Minibinder substitutions against a Halomicrobium DUF7344 protein

The surface that the binder covered in the modelled complex was a mostly helical patch of the DUF7344 domain-containing protein from Halomicrobium. It was formed by two stretches, one near each end of the target chain, and mixed hydrophobic side chains with polar and acidic ones. The binder was an 84-residue helical miniprotein.

Target sequence: MSEKHPGSGDESERERIDRLYDVLSHERRRFVLRSLLDHRTLALADLAELVAERNHDVDFPDVPEEAVLRIYATLHHNHLPKLAEAGLVTYDEEGELVSLSAADQRAHVETLLSVVGPE

Starting binder sequence: MSEETRREIERLREEAEFLEIDLGIAERAYRFANDAVAELQARGASEEEIDKAEMIARRILVAMFNIQQRIDEIQERIRELESQ

Backbone model:
Amino acid sequence: MSEKHPGSGDESERERIDRLYDVLSHERRRFVLRSLLDHRTLALADLAELVAERNHDVDFPDVPEEAVLRIYATLHHNHLPKLAEAGLVTYDEEGELVSLSAADQRAHVETLLSVVGPE
Amino acid sequence: MSEETRREIERLREEAEFLEIDLGIAERAYRFANDAVAELQARGASEEEIDKAEMIARRILVAMFNIQQRIDEIQERIRELESQ
Repeated sequence: MSEKHPGSGDESERERIDRLYDVLSHERRRFVLRSLLDHRTLALADLAELVAERNHDVDFPDVPEEAVLRIYATLHHNHLPKLAEAGLVTYDEEGELVSLSAADQRAHVETLLSVVGPE
Repeated sequence: MSEETRREIERLREEAEFLEIDLGIAERAYRFANDAVAELQARGASEEEIDKAEMIARRILVAMFNIQQRIDEIQERIRELESQ
């Protein structure tokens, strides 16, 4: 017999799974997580440069400055807050530093990245 | 039971709850990976493409097994602590 708790999060568990899956389904957010696995902590400016180099398939000096600024803005206002709300990263907005939420989350993030995404 | 033991049980329950979410995500991804294999087979994709897709599904299955093992270990540890 199931042990259902009144007001439990059982119906919200599926919603949490769906939301986390959707957060991870965006290619840029997955790249952010992979970058943090390699670097553990990154300044937002450095992260934006890494994203820009990947998008333009060129080394950073050849990437248009306005493209880097747009990526910086979308990371700051959209992607990093979503990753933080999902509990995957810690984003220090004042210091503009990004890291994985906890050191013991590395294996967890590696597992999620291996199971979610286009391949 | 001691306050220290009670806090340890609470930490373990929290970890297990988090892992159950991870397992749910992996299960969903496993279904999609298997659907992708079936689609490739149905359209006559190359053996290389099908083998790559099957390898992805296998990695997810291994991940699910590992997550379940950790959950089982946590549950066993909680039972041990509760018997003190």

Each variant's structure and change in binding came from a model's prediction, not from measurement. Every round made one substitution in the running best. At first this was the starting design, which the model could not place reliably on the target.

Round 1 made I21H in the binder's first helix, and the variant ranked worse. A branched hydrophobic side chain became a more polar ring, but neither version had a dependable pose, so the loss could not be traced to a contact. I21 was retained.

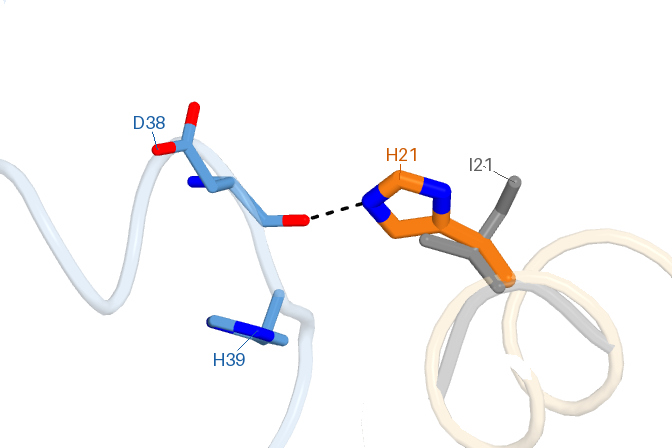
I21H with target D38 and H39, the old binder laid onto the new pose, showing the old side chain in gray, the new one in orange and target residues in blue. Throughout, dashed lines are the polar contacts of just the one model drawn; only those that persist from model to model count as bonds in the text.

In round 2, D35N left predicted binding about the same. The substitution removed a negative charge from the first helix while preserving the side chain's size. The binder's placement stayed uncertain, and the change was not kept.

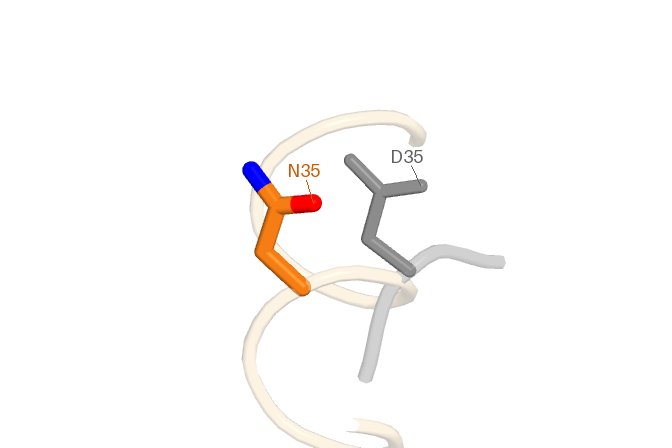
D35N, with no target residue near enough to be drawn.

F32L, in round 3, ranked about level with the starting design. Trading an aromatic ring on the first helix for a smaller aliphatic group did not settle the pose, and the running best stayed as it was.

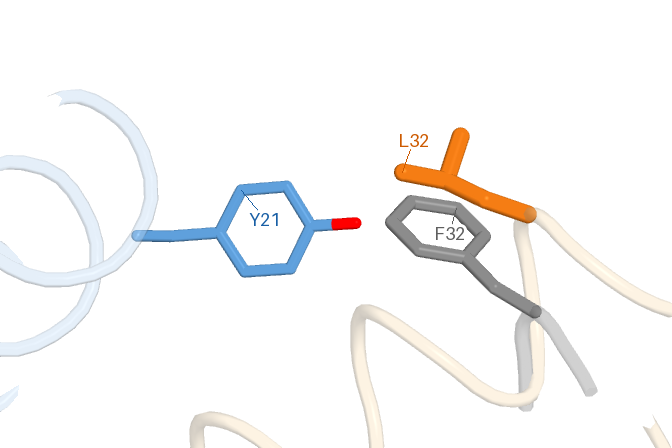
F32L shown with target Y21.

With R28A in round 4, predicted affinity fell. Alanine stripped a long, positively charged side chain from the first helix. The arginine may have offered something useful, though neither model was reliable enough to identify a partner. R28 stayed.

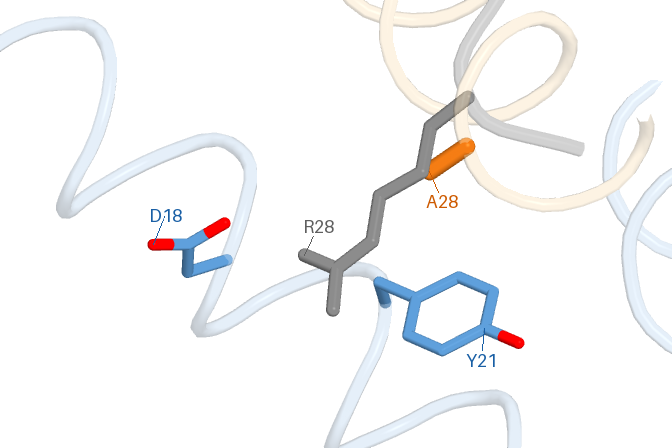
R28A shown with target D18 and Y21.

Round 5 introduced A26V, and predicted binding was weaker. Valine added bulk to the first helix and branches close to the backbone, which helices accommodate less readily than alanine. Without a trustworthy pose, either effect remained only a possible cause.

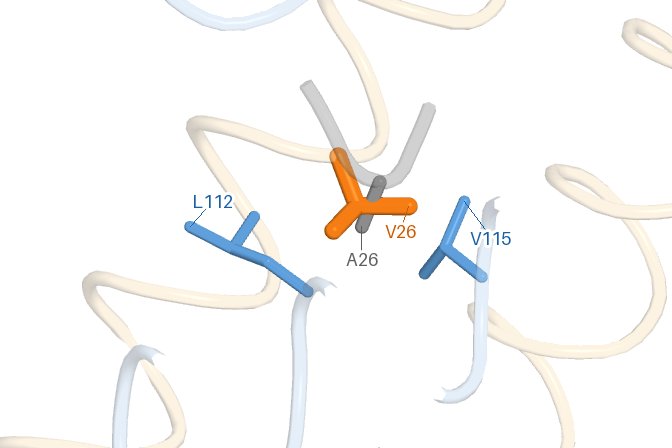
A26V with target L112 and V115.

Round 6 tried A26I at the same position, and it too ranked below the running best. Isoleucine shares valine's branching and is larger still, so the same two explanations applied. The docking remained unresolved.

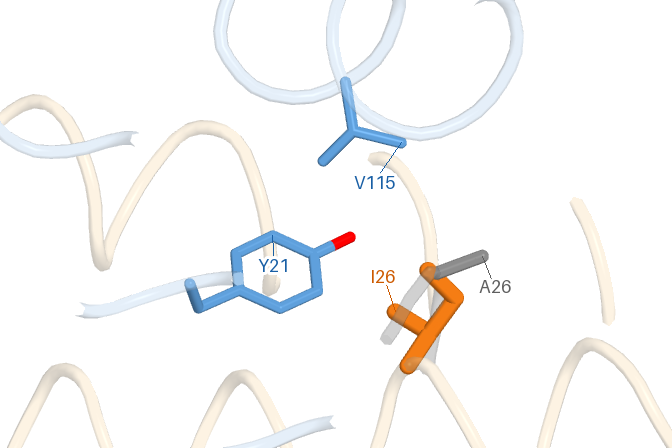
A26I with target Y21 and V115.

A63Y in round 7 gave lower predicted affinity. It put a large aromatic side chain in place of a methyl group on the binder's second helix. No reliable contacts were available to explain the result, and alanine was kept.

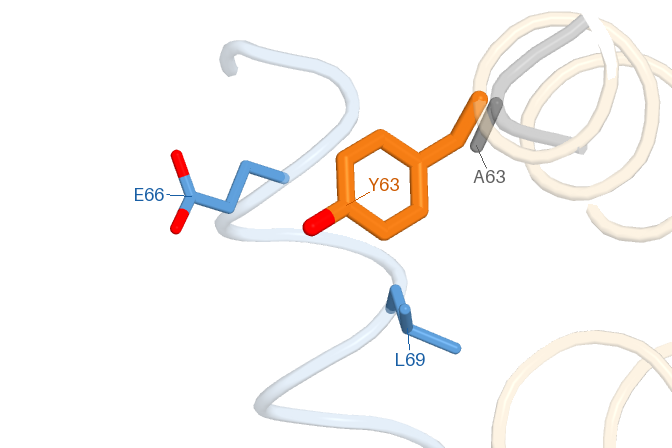
A63Y with target E66 and L69, the old binder superimposed on the new pose.

In round 8, I60W ranked worse. This was another enlargement on the second helix, and the bulky indole might have disturbed the binder's own packing. Its position on the target was uncertain both before and after, and the substitution was dropped.

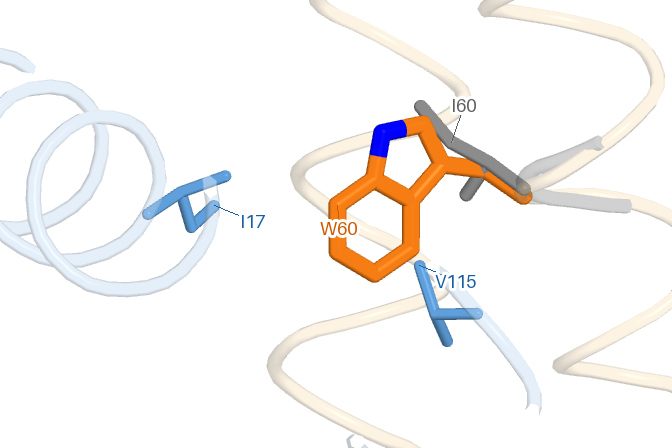
I60W with target I17 and V115, the old binder overlaid on the new pose.

Round 9 made A26M, and predicted affinity fell, again with no settled pose. Methionine is unbranched and suits helices well, so branching could not account for all three losses at binder position 26. The simpler inference was that there was little room for anything larger than alanine.

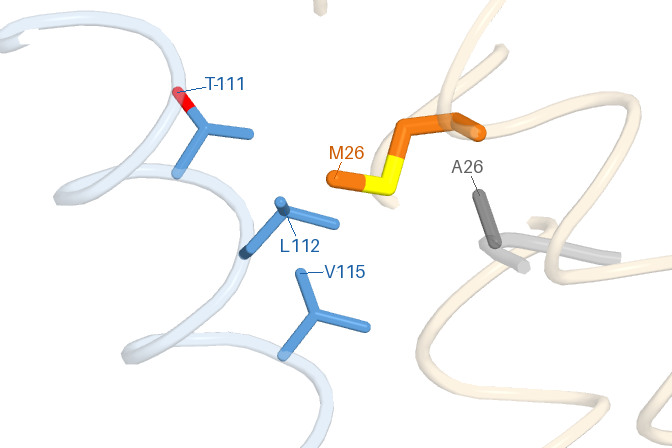
A26M with target T111, L112 and V115.

With F18Y in round 10, predicted binding was stronger. The phenylalanine version had lacked a reliable placement, whereas the model now positioned the binder with Y18, on its first helix, hydrogen bonded to target Q105. The only addition was a hydroxyl, which plausibly helped fix the ring against a polar part of the surface. This variant became the running best.

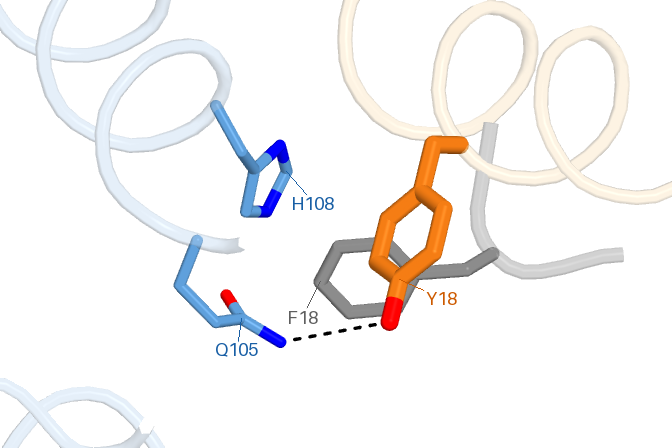
F18Y shown with target Q105 and H108.

Round 11 added A53E, and the design ranked better. Neither alanine nor glutamate at this second-helix position made a consistent contact with the target, so the contacts did not explain the gain. A53E was carried forward alongside F18Y.

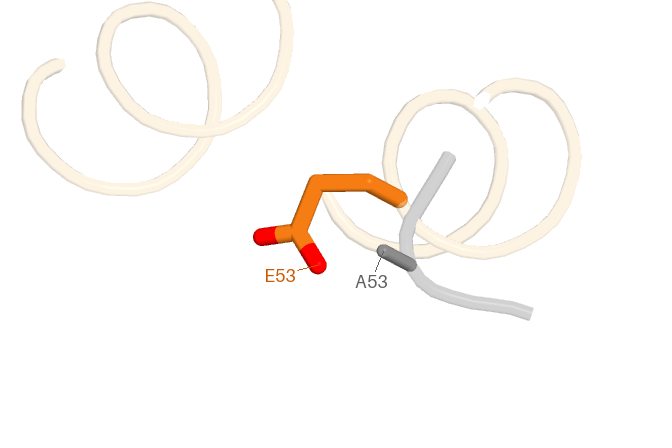
A53E, with no target residue within drawing distance.

In round 12, F32H raised predicted affinity. Phenylalanine had only grazed target Y21, and histidine did the same. A smaller, more polar ring may have suited a position at the margin of the interface, where hydrophobic leucine had earlier made no difference, but the contacts showed no clear cause. The running best became F18Y+F32H+A53E.

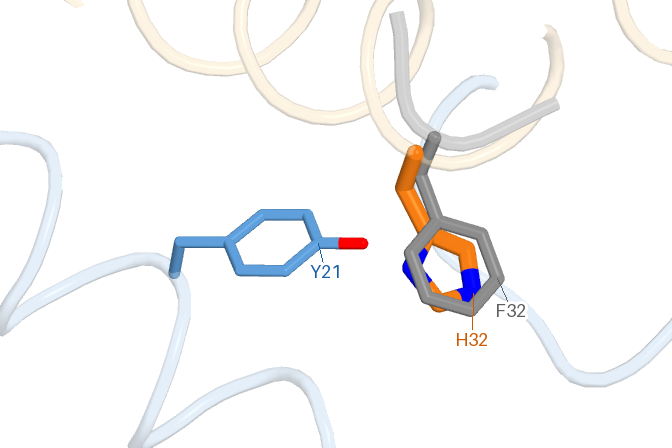
F32H shown with target Y21.

D22K, in round 13, ranked far worse. Binder D22, on the first helix, had hydrogen bonded to target H108 and packed against target T111. With lysine there, the model could no longer place the binder with confidence. A short carboxylate can accept a hydrogen bond from histidine, and a long, positively charged side chain presumably could not replace it. D22 was retained.

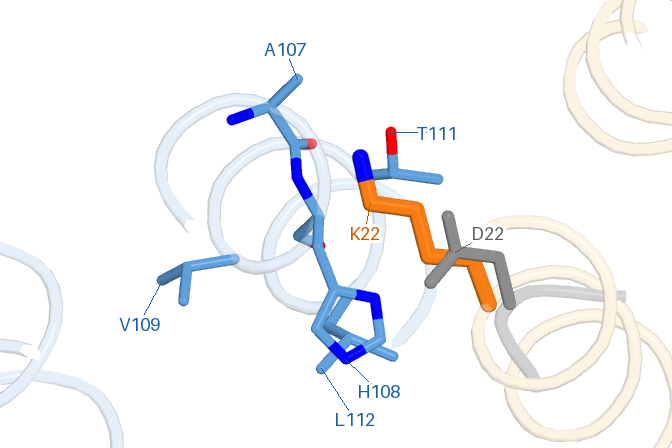
D22K laid onto the earlier design's pose, with target A107, H108, V109, T111 and L112.

Round 14 made A29R, and predicted binding was weaker. On the first helix, A29 had made only light contact with target Y21 and V115. Arginine lay against target V116 and hydrogen bonded to its backbone, while binder I21 gained packing against target R16. The new contacts brought no net benefit, perhaps because confining a long, charged side chain beside hydrophobic residues cost more than they returned. The substitution was discarded.

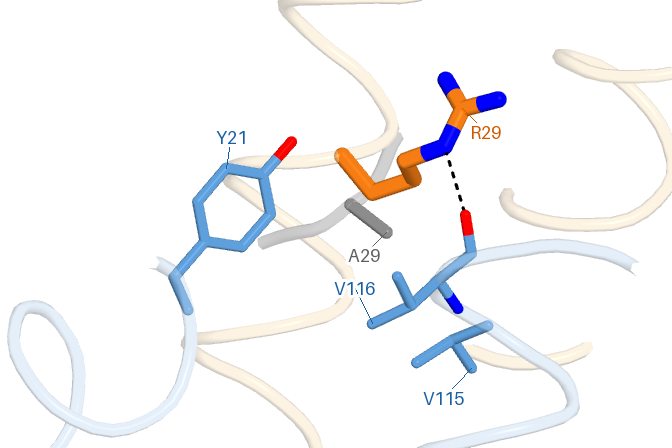
A29R with target Y21, V115 and V116.

After I25P in round 15, predicted affinity fell sharply. Binder I25 had nestled among target I17, L20, Y21, L24 and L112, a hydrophobic cluster joining both stretches of the site, and the proline variant had no dependable pose. Proline removed much of that side chain's reach and also lacks the backbone NH needed in the middle of a helix. Lost packing and a distorted first helix were both likely, and this round could not separate them. I25 stayed.

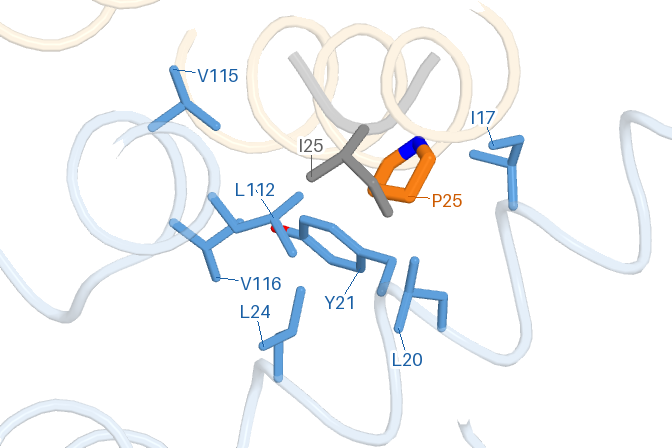
I25P overlaid on the earlier design's pose, with target I17, L20, Y21, L24, L112, V115 and V116.

Round 16 introduced E14R, and predicted affinity was higher. Binder E14, on the first helix, had held a negative charge close to target D104, and arginine replaced that pairing with a salt bridge. Binder Y18, one turn along, switched its hydrogen bond from target Q105 to D104 and also packed against D104. Turning repulsion into attraction was the likely source of the gain, possibly helped by the tyrosine's new contacts. E14R joined the running best.

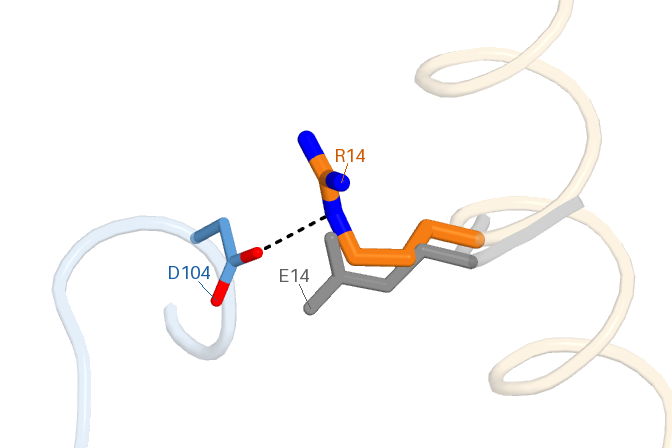
E14R shown with target D104.

In round 17, D22F made predicted binding far weaker. The aspartate's hydrogen bond to target H108 and its contact with target T111 gave way to an uncertain pose, and the substitution was rejected. Since a neutral aromatic ring had now fared badly as well as lysine, charge reversal alone could not explain both results. The position appeared to need a compact hydrogen bond acceptor.

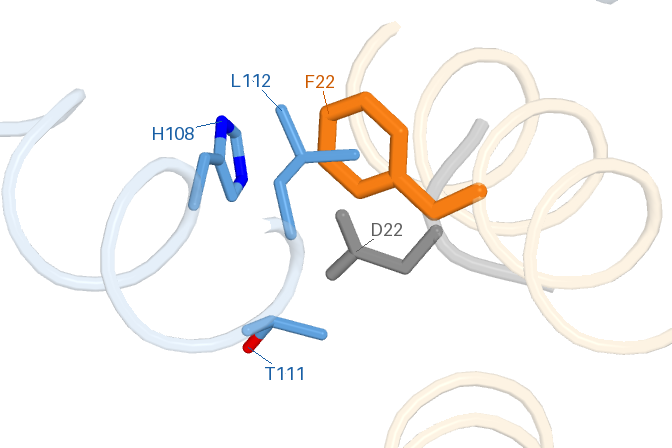
D22F with target H108, T111 and L112.

The best design overall was the one from round 16, carrying E14R+F18Y+F32H+A53E. It ranked far better than the start, and its interface was predicted with confidence.

Final binder sequence: MSEETRREIERLRREAEYLEIDLGIAERAYRHANDAVAELQARGASEEEIDKEEMIARRILVAMFNIQQRIDEIQERIRELESQ

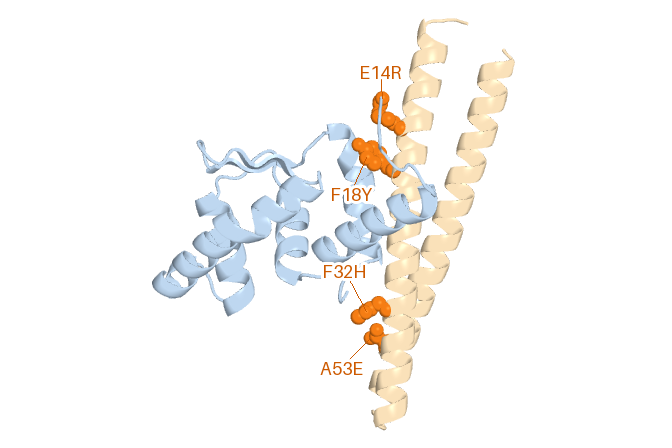
The whole final complex, with the target in pale blue, the binder in pale orange and the side chains that differ from the start as orange spheres.

The predictions favored a binder that presented one helical face to this target, with a hydrophobic center flanked by matched polar groups. Binder I25 supplied that center against target I17, L20, Y21, L24 and L112. Around it, binder I21 rested on target H108, the small A26 on target V115, and I67 from the second helix on target T111.

Among the binder's polar positions, the predictions favored a positive charge at 14 and a hydroxyl-bearing ring at 18, both engaging target D104, with the ring also lying against target Q105 and H108. They favored aspartate at 22 for the hydrogen bond to target H108, and arginine at 28, which in the final model formed a salt bridge with target D18 and packed against target Y21. Histidine at 32 and glutamate at 53 helped for reasons the contacts did not reveal.

The changes to avoid, by the same predictions, were an acidic side chain facing target D104, loss of the binder's D22 or R28, histidine in place of I21, and proline at 25. Extra bulk at binder positions 26, 29, 60 and 63 was also disfavored, even where, as at 29, it added contacts.